Engineering an antibody Fv against a DUF4177 domain-containing protein

The target is a DUF4177 domain-containing protein from Desulfovibrionaceae: MDYEYKTVPAPMVLSIKTEKEAEQAIYNFGNMINREAGDGWEFHSMETITTEEAPGCFSGGKATTRHYNMLIFKREKPTSGE

The starting Fv, with its heavy (H:) and light (L:) chains each numbered sequentially, is: VH: QVQLKESGPGLVAPSQSLSITCTVSGFSLASYMFNWVRQPPGKGLEWLGMIYVSGNAAYNSALKSRLSISKDNSKSQVFLKMNSLHTDDTARYYCARYQDFAIRYWGQGTTLTVSS VL: DIQMTQSPASLSASVGETVTITCRASGNILNQVAWYQQKQGKSPQLLVYYASNLADGVPSRFSGSGSGTQYSLKINSLQPEDFGSYYCQHNLLDPSTFGGGTKLEIK

In silico complex, binder last:
Amino acid sequence: MDYEYKTVPAPMVLSIKTEKEAEQAIYNFGNMINREAGDGWEFHSMETITTEEAPGCFSGGKATTRHYNMLIFKREKPTSGE
Amino acid sequence: QVQLKESGPGLVAPSQSLSITCTVSGFSLASYMFNWVRQPPGKGLEWLGMIYVSGNAAYNSALKSRLSISKDNSKSQVFLKMNSLHTDDTARYYCARYQDFAIRYWGQGTTLTVSS
Amino acid sequence: DIQMTQSPASLSASVGETVTITCRASGNILNQVAWYQQKQGKSPQLLVYYASNLADGVPSRFSGSGSGTQYSLKINSLQPEDFGSYYCQHNLLDPSTFGGGTKLEIK
Repeated sequence: MDYEYKTVPAPMVLSIKTEKEAEQAIYNFGNMINREAGDGWEFHSMETITTEEAPGCFSGGKATTRHYNMLIFKREKPTSGE
Repeated sequence: QVQLKESGPGLVAPSQSLSITCTVSGFSLASYMFNWVRQPPGKGLEWLGMIYVSGNAAYNSALKSRLSISKDNSKSQVFLKMNSLHTDDTARYYCARYQDFAIRYWGQGTTLTVSS
Repeated sequence: DIQMTQSPASLSASVGETVTITCRASGNILNQVAWYQQKQGKSPQLLVYYASNLADGVPSRFSGSGSGTQYSLKINSLQPEDFGSYYCQHNLLDPSTFGGGTKLEIK
């Protein structure tokens, strides 16, 4: 069995003002998983990924660091002609 | 071959209800999720909603109170229902299969005219 | 809800020119934007998904780019078959929304 993975970036922070907005935001976050779960894809895990961008003149010579949530999905590779 | 075909009533009076059926073939309906999209004459695309693999649905916020999306996996059919029609609901209605970050397959669409 | 503001609404160009169409999202959509082409009287067709990936069979003169809230579709060396309407769509969260469209006409 050969497996393949896909990654789907997700928000690190959900900006809300009320408890009702929090419930809706969490529901909508869950639907990101459901949206990408078709075609045999199964949700595997969520991981935080950090990127570091090399320094440039705009950044004053300092590296830029960003954090992303990544939704990781797994499926068996589609078989060719089998 | 992946095929999607919408069929609907064509002409409906205001205040009545719309029911459009999308019949699919060439794949298992149960494995994919679907979008409904409409396009008024001479205007842009408007997302109406979608139905997930599970059968749960999500809707355009402005139209949510009038829309219902459902499916029957055994018949290979997806359904769009819309109540309380207005003349502004005149449009071409598309059924579309979503996969891997985008709508990948579109039906040819069916035209609804809402007129007295 | 995240809104997509697409510009320009219409664009006239000659065969061989390069054009750029832009979409701005009202919030970060994490590259989850698709671009569609619709020729007169036809259903839309996918051009680009996940901001920059070309769909199968799409000529390499099409390219997508962007990040965060700003995304673009570029068409190099326009061909006669490229005239029609173009739409962006975000697929990050429900509800999904389309941009208002860009009608690309021959000059």

All structures and binding changes described here are computed predictions, not measurements.

The first candidate carries H:Tyr98Phe in CDR-H3, and predicted affinity decreases. The tyrosine lies against target Arg35 and hydrogen-bonds to target Glu36. Phenylalanine keeps the ring but lacks the hydroxyl, which may explain the loss, although the new complex cannot be modelled reliably. The starting design remains the incumbent, the best so far.

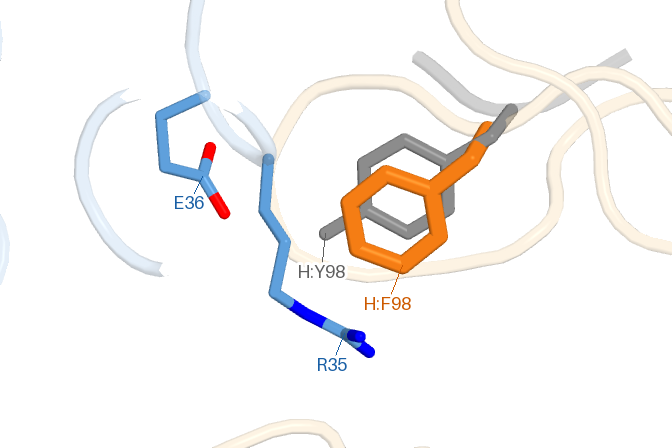
H:Tyr98Phe beside target Arg35 and Glu36, with the old side chain gray, the new one orange and target residues blue. Dashes in these pictures mark polar contacts in a single prediction; only those that persist from model to model count as bonds in the text.

Combining H:Tyr32Trp in CDR-H1, H:Tyr98Val and L:Leu92Ile in CDR-L3 is expected to reduce affinity. In the incumbent, H:Tyr32 hydrogen-bonds to target Asp39 and L:Leu92 rests on target Met32. These sites change along with H:Tyr98, and the resulting pose is uncertain, so no single edit can be blamed.

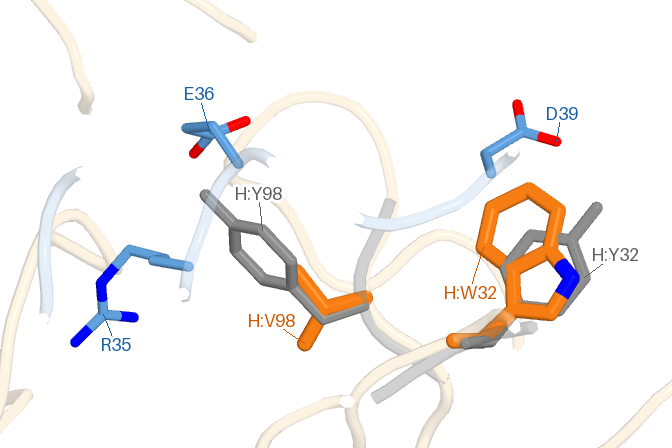
H:Tyr32Trp and H:Tyr98Val overlaid on the earlier pose, with target Arg35, Glu36 and Asp39.

H:Tyr52Arg in CDR-H2 with L:Tyr50Phe in CDR-L2 is predicted to diminish binding. H:Tyr52 covers target Asn31, Asn34 and Arg35, while L:Tyr50 meets target Pro9. An arginine could be repelled by Arg35, but there is no dependable structure to confirm this.

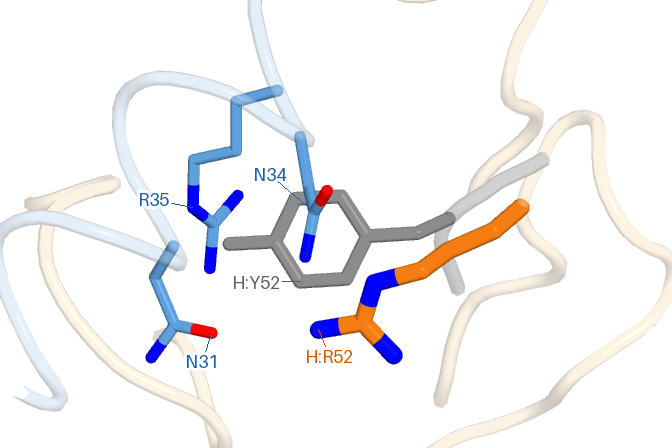
H:Tyr52Arg with target Asn31, Asn34 and Arg35.

With H:Asp100Arg in CDR-H3 and L:Leu30Val in CDR-L1, predicted affinity decreases. The aspartate sits near the similarly charged target Glu36, so reversing its charge looks attractive. However, arginine is much bulkier, and valine may fall short of target Pro9, Ala10 and Pro11, which the leucine touches. The model is too uncertain to separate these possibilities.

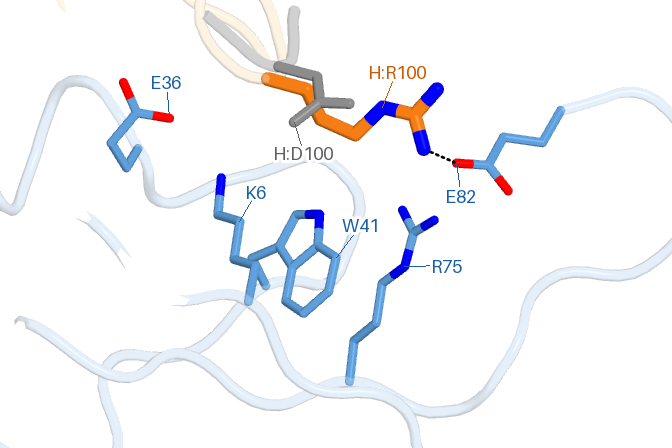
H:Asp100Arg with target Lys6, Glu36, Trp41, Arg75 and Glu82.

The pair H:Phe101Pro in CDR-H3 and L:Asp94Pro in CDR-L3 is expected to reduce affinity. The phenylalanine contacts target Val8 and Glu36, and the aspartate makes a hydrogen bond to target Asn31 and a salt bridge to Arg35. No clear pose emerges, but proline cannot supply those polar bonds and may distort either loop.

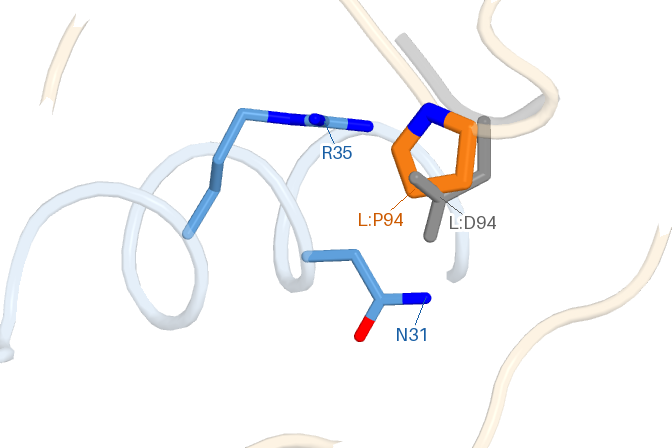
L:Asp94Pro overlaid on the earlier pose, with target Asn31 and Arg35.

H:Phe101Asn on its own is predicted to boost binding. Asparagine exchanges the ring's packing against target Val8 and Glu36 for a hydrogen bond to Glu36. Elsewhere, L:Asn91 gains a hydrogen bond to target Arg35, while H:Tyr98 loses its bond to Glu36 and L:Tyr50 leaves target Pro9. A smaller side chain may let the loops settle better against the target helix. This candidate becomes the incumbent.

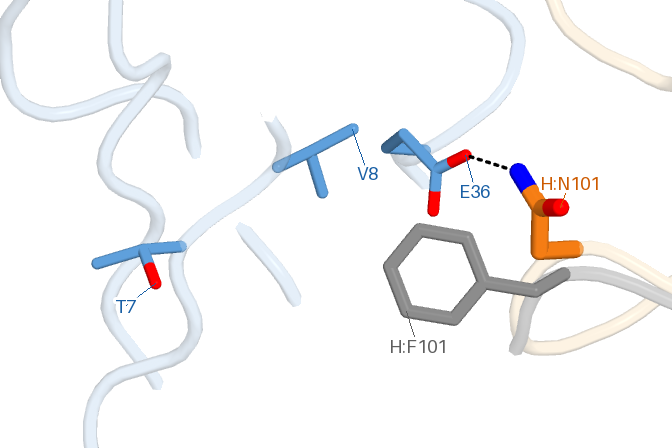
H:Phe101Asn with target Thr7, Val8 and Glu36.

Next comes L:Leu30Met, for which predicted affinity decreases. A flexible, unbranched side chain replaces the leucine lying on target Pro9, Ala10 and Pro11. The candidate cannot be placed with confidence, so the contacts leave the loss unexplained.

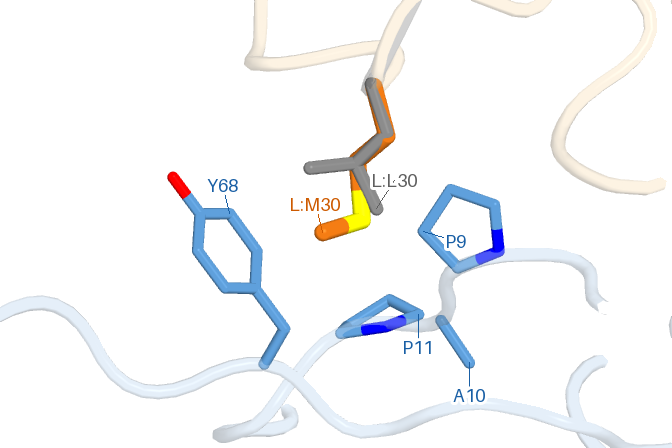
L:Leu30Met with target Pro9, Ala10, Pro11 and Tyr68.

Together, H:Tyr32Phe and the CDR-H2 edit H:Ala58Ser are expected to enhance affinity. Phenylalanine gives up the hydrogen bond to target Asp39 but still leans on it, and H:58 makes no lasting target contact before or after. Target Glu36 gains packing from H:Met33, a backbone hydrogen bond from H:Asn101 and a restored bond from H:Tyr98. The benefit may therefore be indirect, and neither edit is isolated. Both are carried forward.

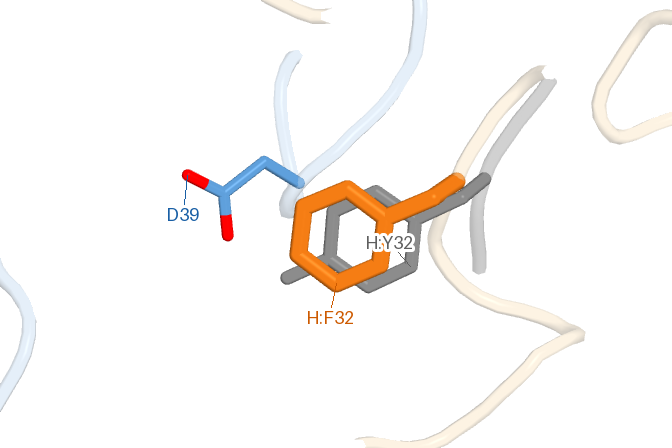
H:Tyr32Phe with target Asp39.

When H:Met33Ser in CDR-H1 is combined with H:Tyr52Phe and L:Leu92Tyr, predicted affinity increases. Serine surrenders most of methionine's contact with target Arg35, Glu36 and Ala37, while H:Phe52 keeps the tyrosine's packing. L:Leu92 only grazes the target in the incumbent, whereas L:Tyr92 lies against Ala10, Pro11 and Met32 and hydrogen-bonds through its backbone to Arg35. H:Tyr98 also gains packing on target Glu36. Better filling at L:92 is a plausible cause, though the credit belongs to the set. All three edits enter the incumbent.

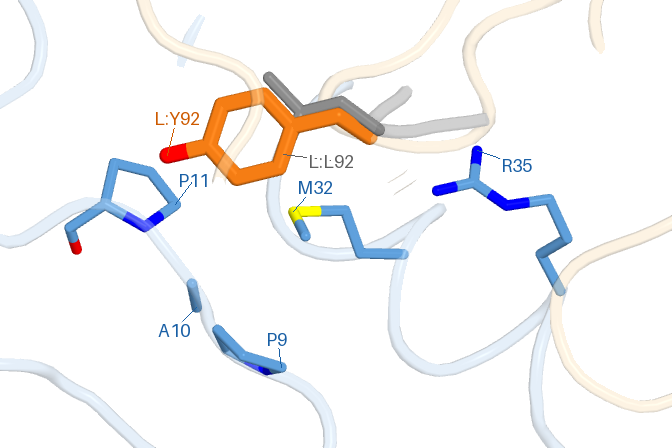
L:Leu92Tyr with target Pro9, Ala10, Pro11, Met32 and Arg35.

H:Tyr98Asn with L:Asp94Asn is predicted to diminish binding sharply. The incumbent's H:Tyr98 packs against and hydrogen-bonds to both target Arg35 and Glu36, and asparagine holds neither. L:Asn94 keeps a backbone bond to target Asn28 but trades its hydrogen bond to Asn31 for one to Arg35. H:Gln99 also loses its bond to target Asp39, and H:Asp100 its salt bridge to target Lys6, suggesting a wider loosening of CDR-H3.

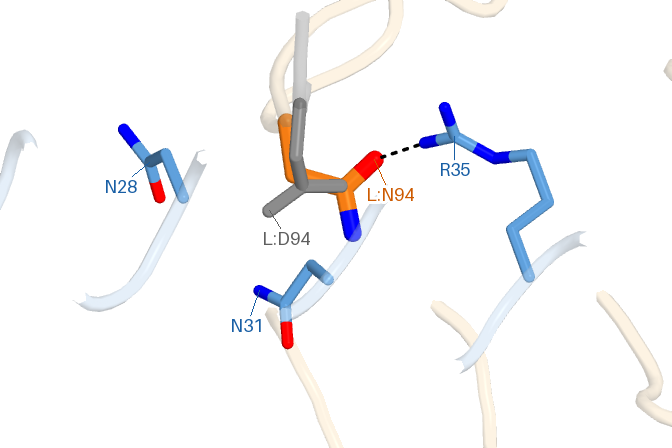
L:Asp94Asn with target Asn28, Asn31 and Arg35.

L:Leu30Met, now made on the current incumbent, leaves predicted affinity about the same and is not kept. Leucine and methionine both rest on target Pro9 and Tyr68. The contrast with its earlier result shows that an edit's effect can depend on the surrounding design.

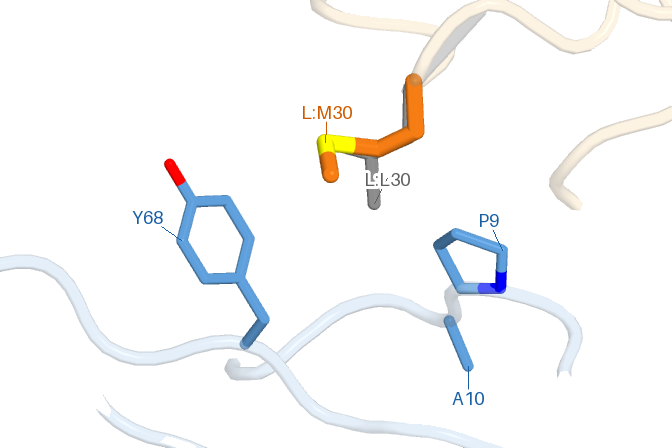
L:Leu30Met with target Pro9, Ala10 and Tyr68.

H:Asn101Leu is expected to make little difference to affinity. Leucine loses the side-chain hydrogen bond to target Glu36, retains the backbone one and packs against Val8 and Glu36. Packing apparently can stand in for the polar bond, so asparagine's earlier advantage over phenylalanine may owe more to size than to polarity. The asparagine stays.

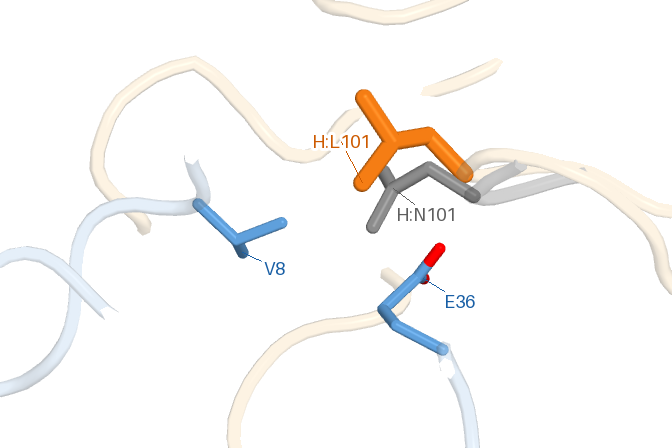
H:Asn101Leu with target Val8 and Glu36.

After H:Val53Thr in CDR-H2, predicted affinity is essentially unchanged. These similarly shaped side chains both just brush target Ala37 and Gly38, and the added hydroxyl finds no target partner. The incumbent keeps valine.

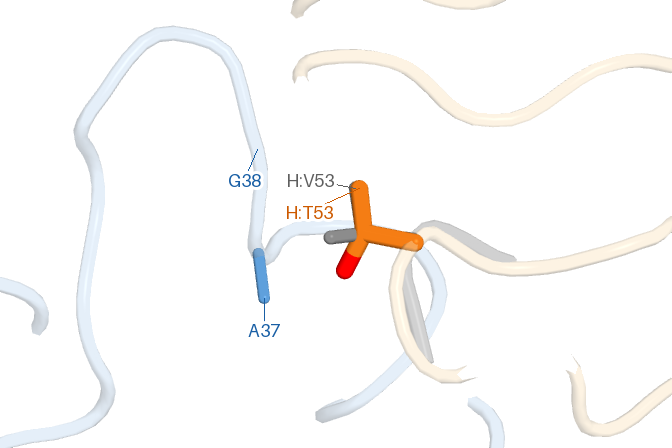
H:Val53Thr with target Ala37 and Gly38.

L:Leu30Ser has no appreciable effect on predicted binding and is not adopted. Serine still touches target Pro9 but no longer reaches Tyr68, which suggests that a large hydrophobic group here is dispensable in this incumbent.

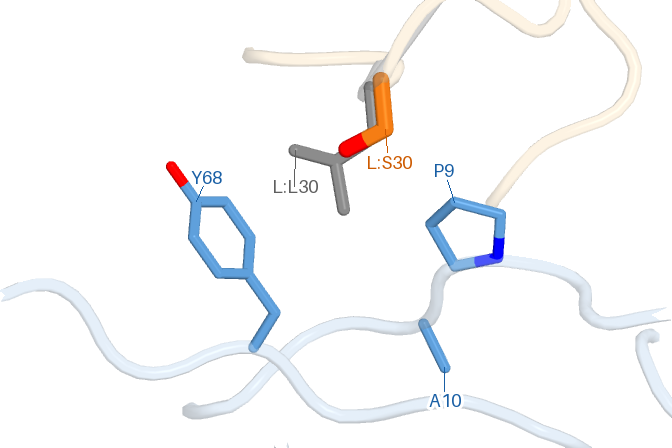
L:Leu30Ser with target Pro9, Ala10 and Tyr68.

H:Tyr98Val, this time alone, is expected to reduce affinity greatly. The short side chain loses the tyrosine's hold on target Arg35 and Glu36, and the salt bridge from H:Asp100 to target Lys6 disappears. New bonds from L:Tyr50 to Glu36 and from L:Asp94 to Arg35 evidently do not compensate.

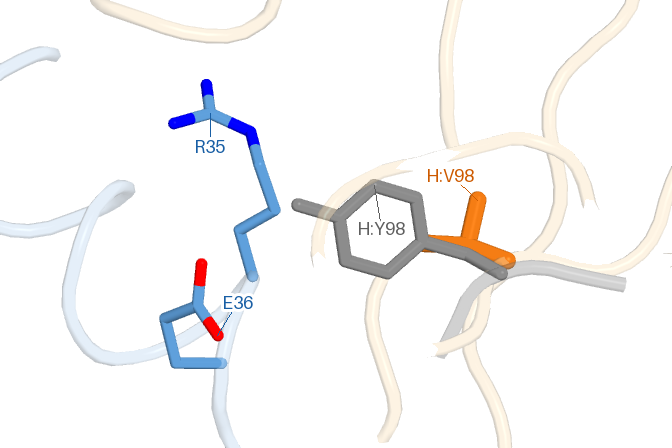
H:Tyr98Val with target Arg35 and Glu36.

With H:Tyr98Lys, predicted affinity decreases steeply. The local contacts look reasonable, since lysine lies along target Arg35, hydrogen-bonds to its backbone and forms a salt bridge with Glu36. They do not explain so large a drop, although H:Asp100 again loses target Lys6. A flexible chain may support the loop less well than a rigid ring.

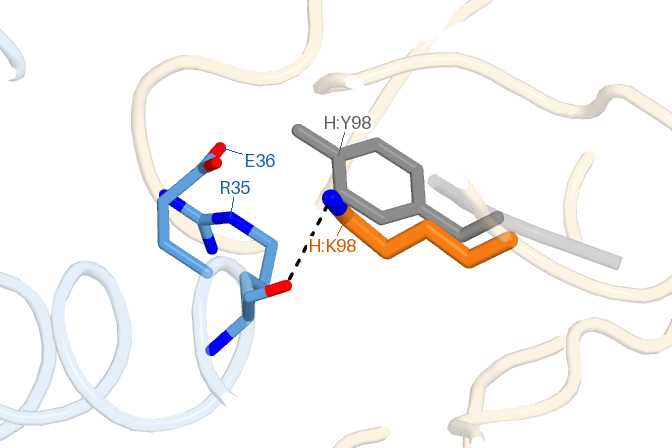
H:Tyr98Lys with target Arg35 and Glu36.

H:Tyr98Glu is predicted to diminish binding, though less severely than valine or lysine. Glutamate forms a salt bridge with target Arg35 but gives up the tyrosine's packing and its bond to Glu36, and H:Asp100 parts from target Lys6. New contacts from L:Tyr50 to Glu36 and from L:Asn91 to Arg35 may soften the loss. The incumbent stands.

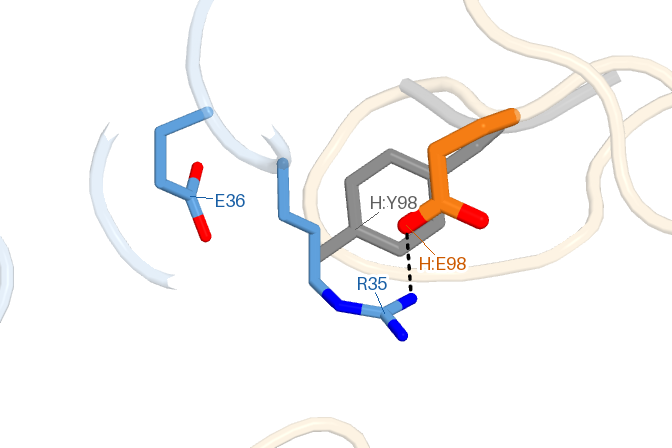
H:Tyr98Glu with target Arg35 and Glu36.

The best design overall carries H:Tyr32Phe, H:Met33Ser, H:Tyr52Phe, H:Ala58Ser, H:Phe101Asn and L:Leu92Tyr. Its predicted affinity is far higher than that of the starting Fv, and its interface is modelled with moderate confidence.

Its sequence is: VH: QVQLKESGPGLVAPSQSLSITCTVSGFSLASFSFNWVRQPPGKGLEWLGMIFVSGNASYNSALKSRLSISKDNSKSQVFLKMNSLHTDDTARYYCARYQDNAIRYWGQGTTLTVSS VL: DIQMTQSPASLSASVGETVTITCRASGNILNQVAWYQQKQGKSPQLLVYYASNLADGVPSRFSGSGSGTQYSLKINSLQPEDFGSYYCQHNYLDPSTFGGGTKLEIK

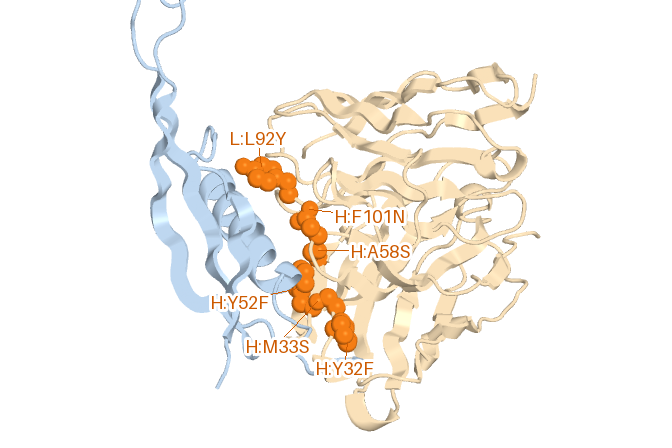
The whole final complex, with the target pale blue, the binder pale orange and side chains that differ from the start as orange spheres.

The predictions favor a binder built around Arg35 and Glu36 on the target helix. The clearest preference is for tyrosine at H:98, whose ring and hydroxyl engage both residues. Around it, H:Met50 and H:Phe52 pack against Arg35, and H:Ser31, H:Phe32 and H:Gln99 hold target Asp39. The acidic H:Asp100 pairs with target Lys6, and H:101 does best with a medium-sized residue such as asparagine or leucine. On the light chain, the favored design sets an aromatic L:Tyr92 and a hydrophobic L:Leu93 against target Pro11 and Met32, with L:Asp94 bonding to Asn28 and Asn31. The choices at H:32, H:33, H:52, H:58 and L:92 are supported only in combination, while H:53 and L:30 tolerate the edits tried on the final design.

Above all, the predictions argue against replacing H:Tyr98, even with a charged residue that offers a salt bridge. Less firmly, because these edits are never made alone, they disfavor arginine at H:52 or H:100 and proline at H:101 or L:94.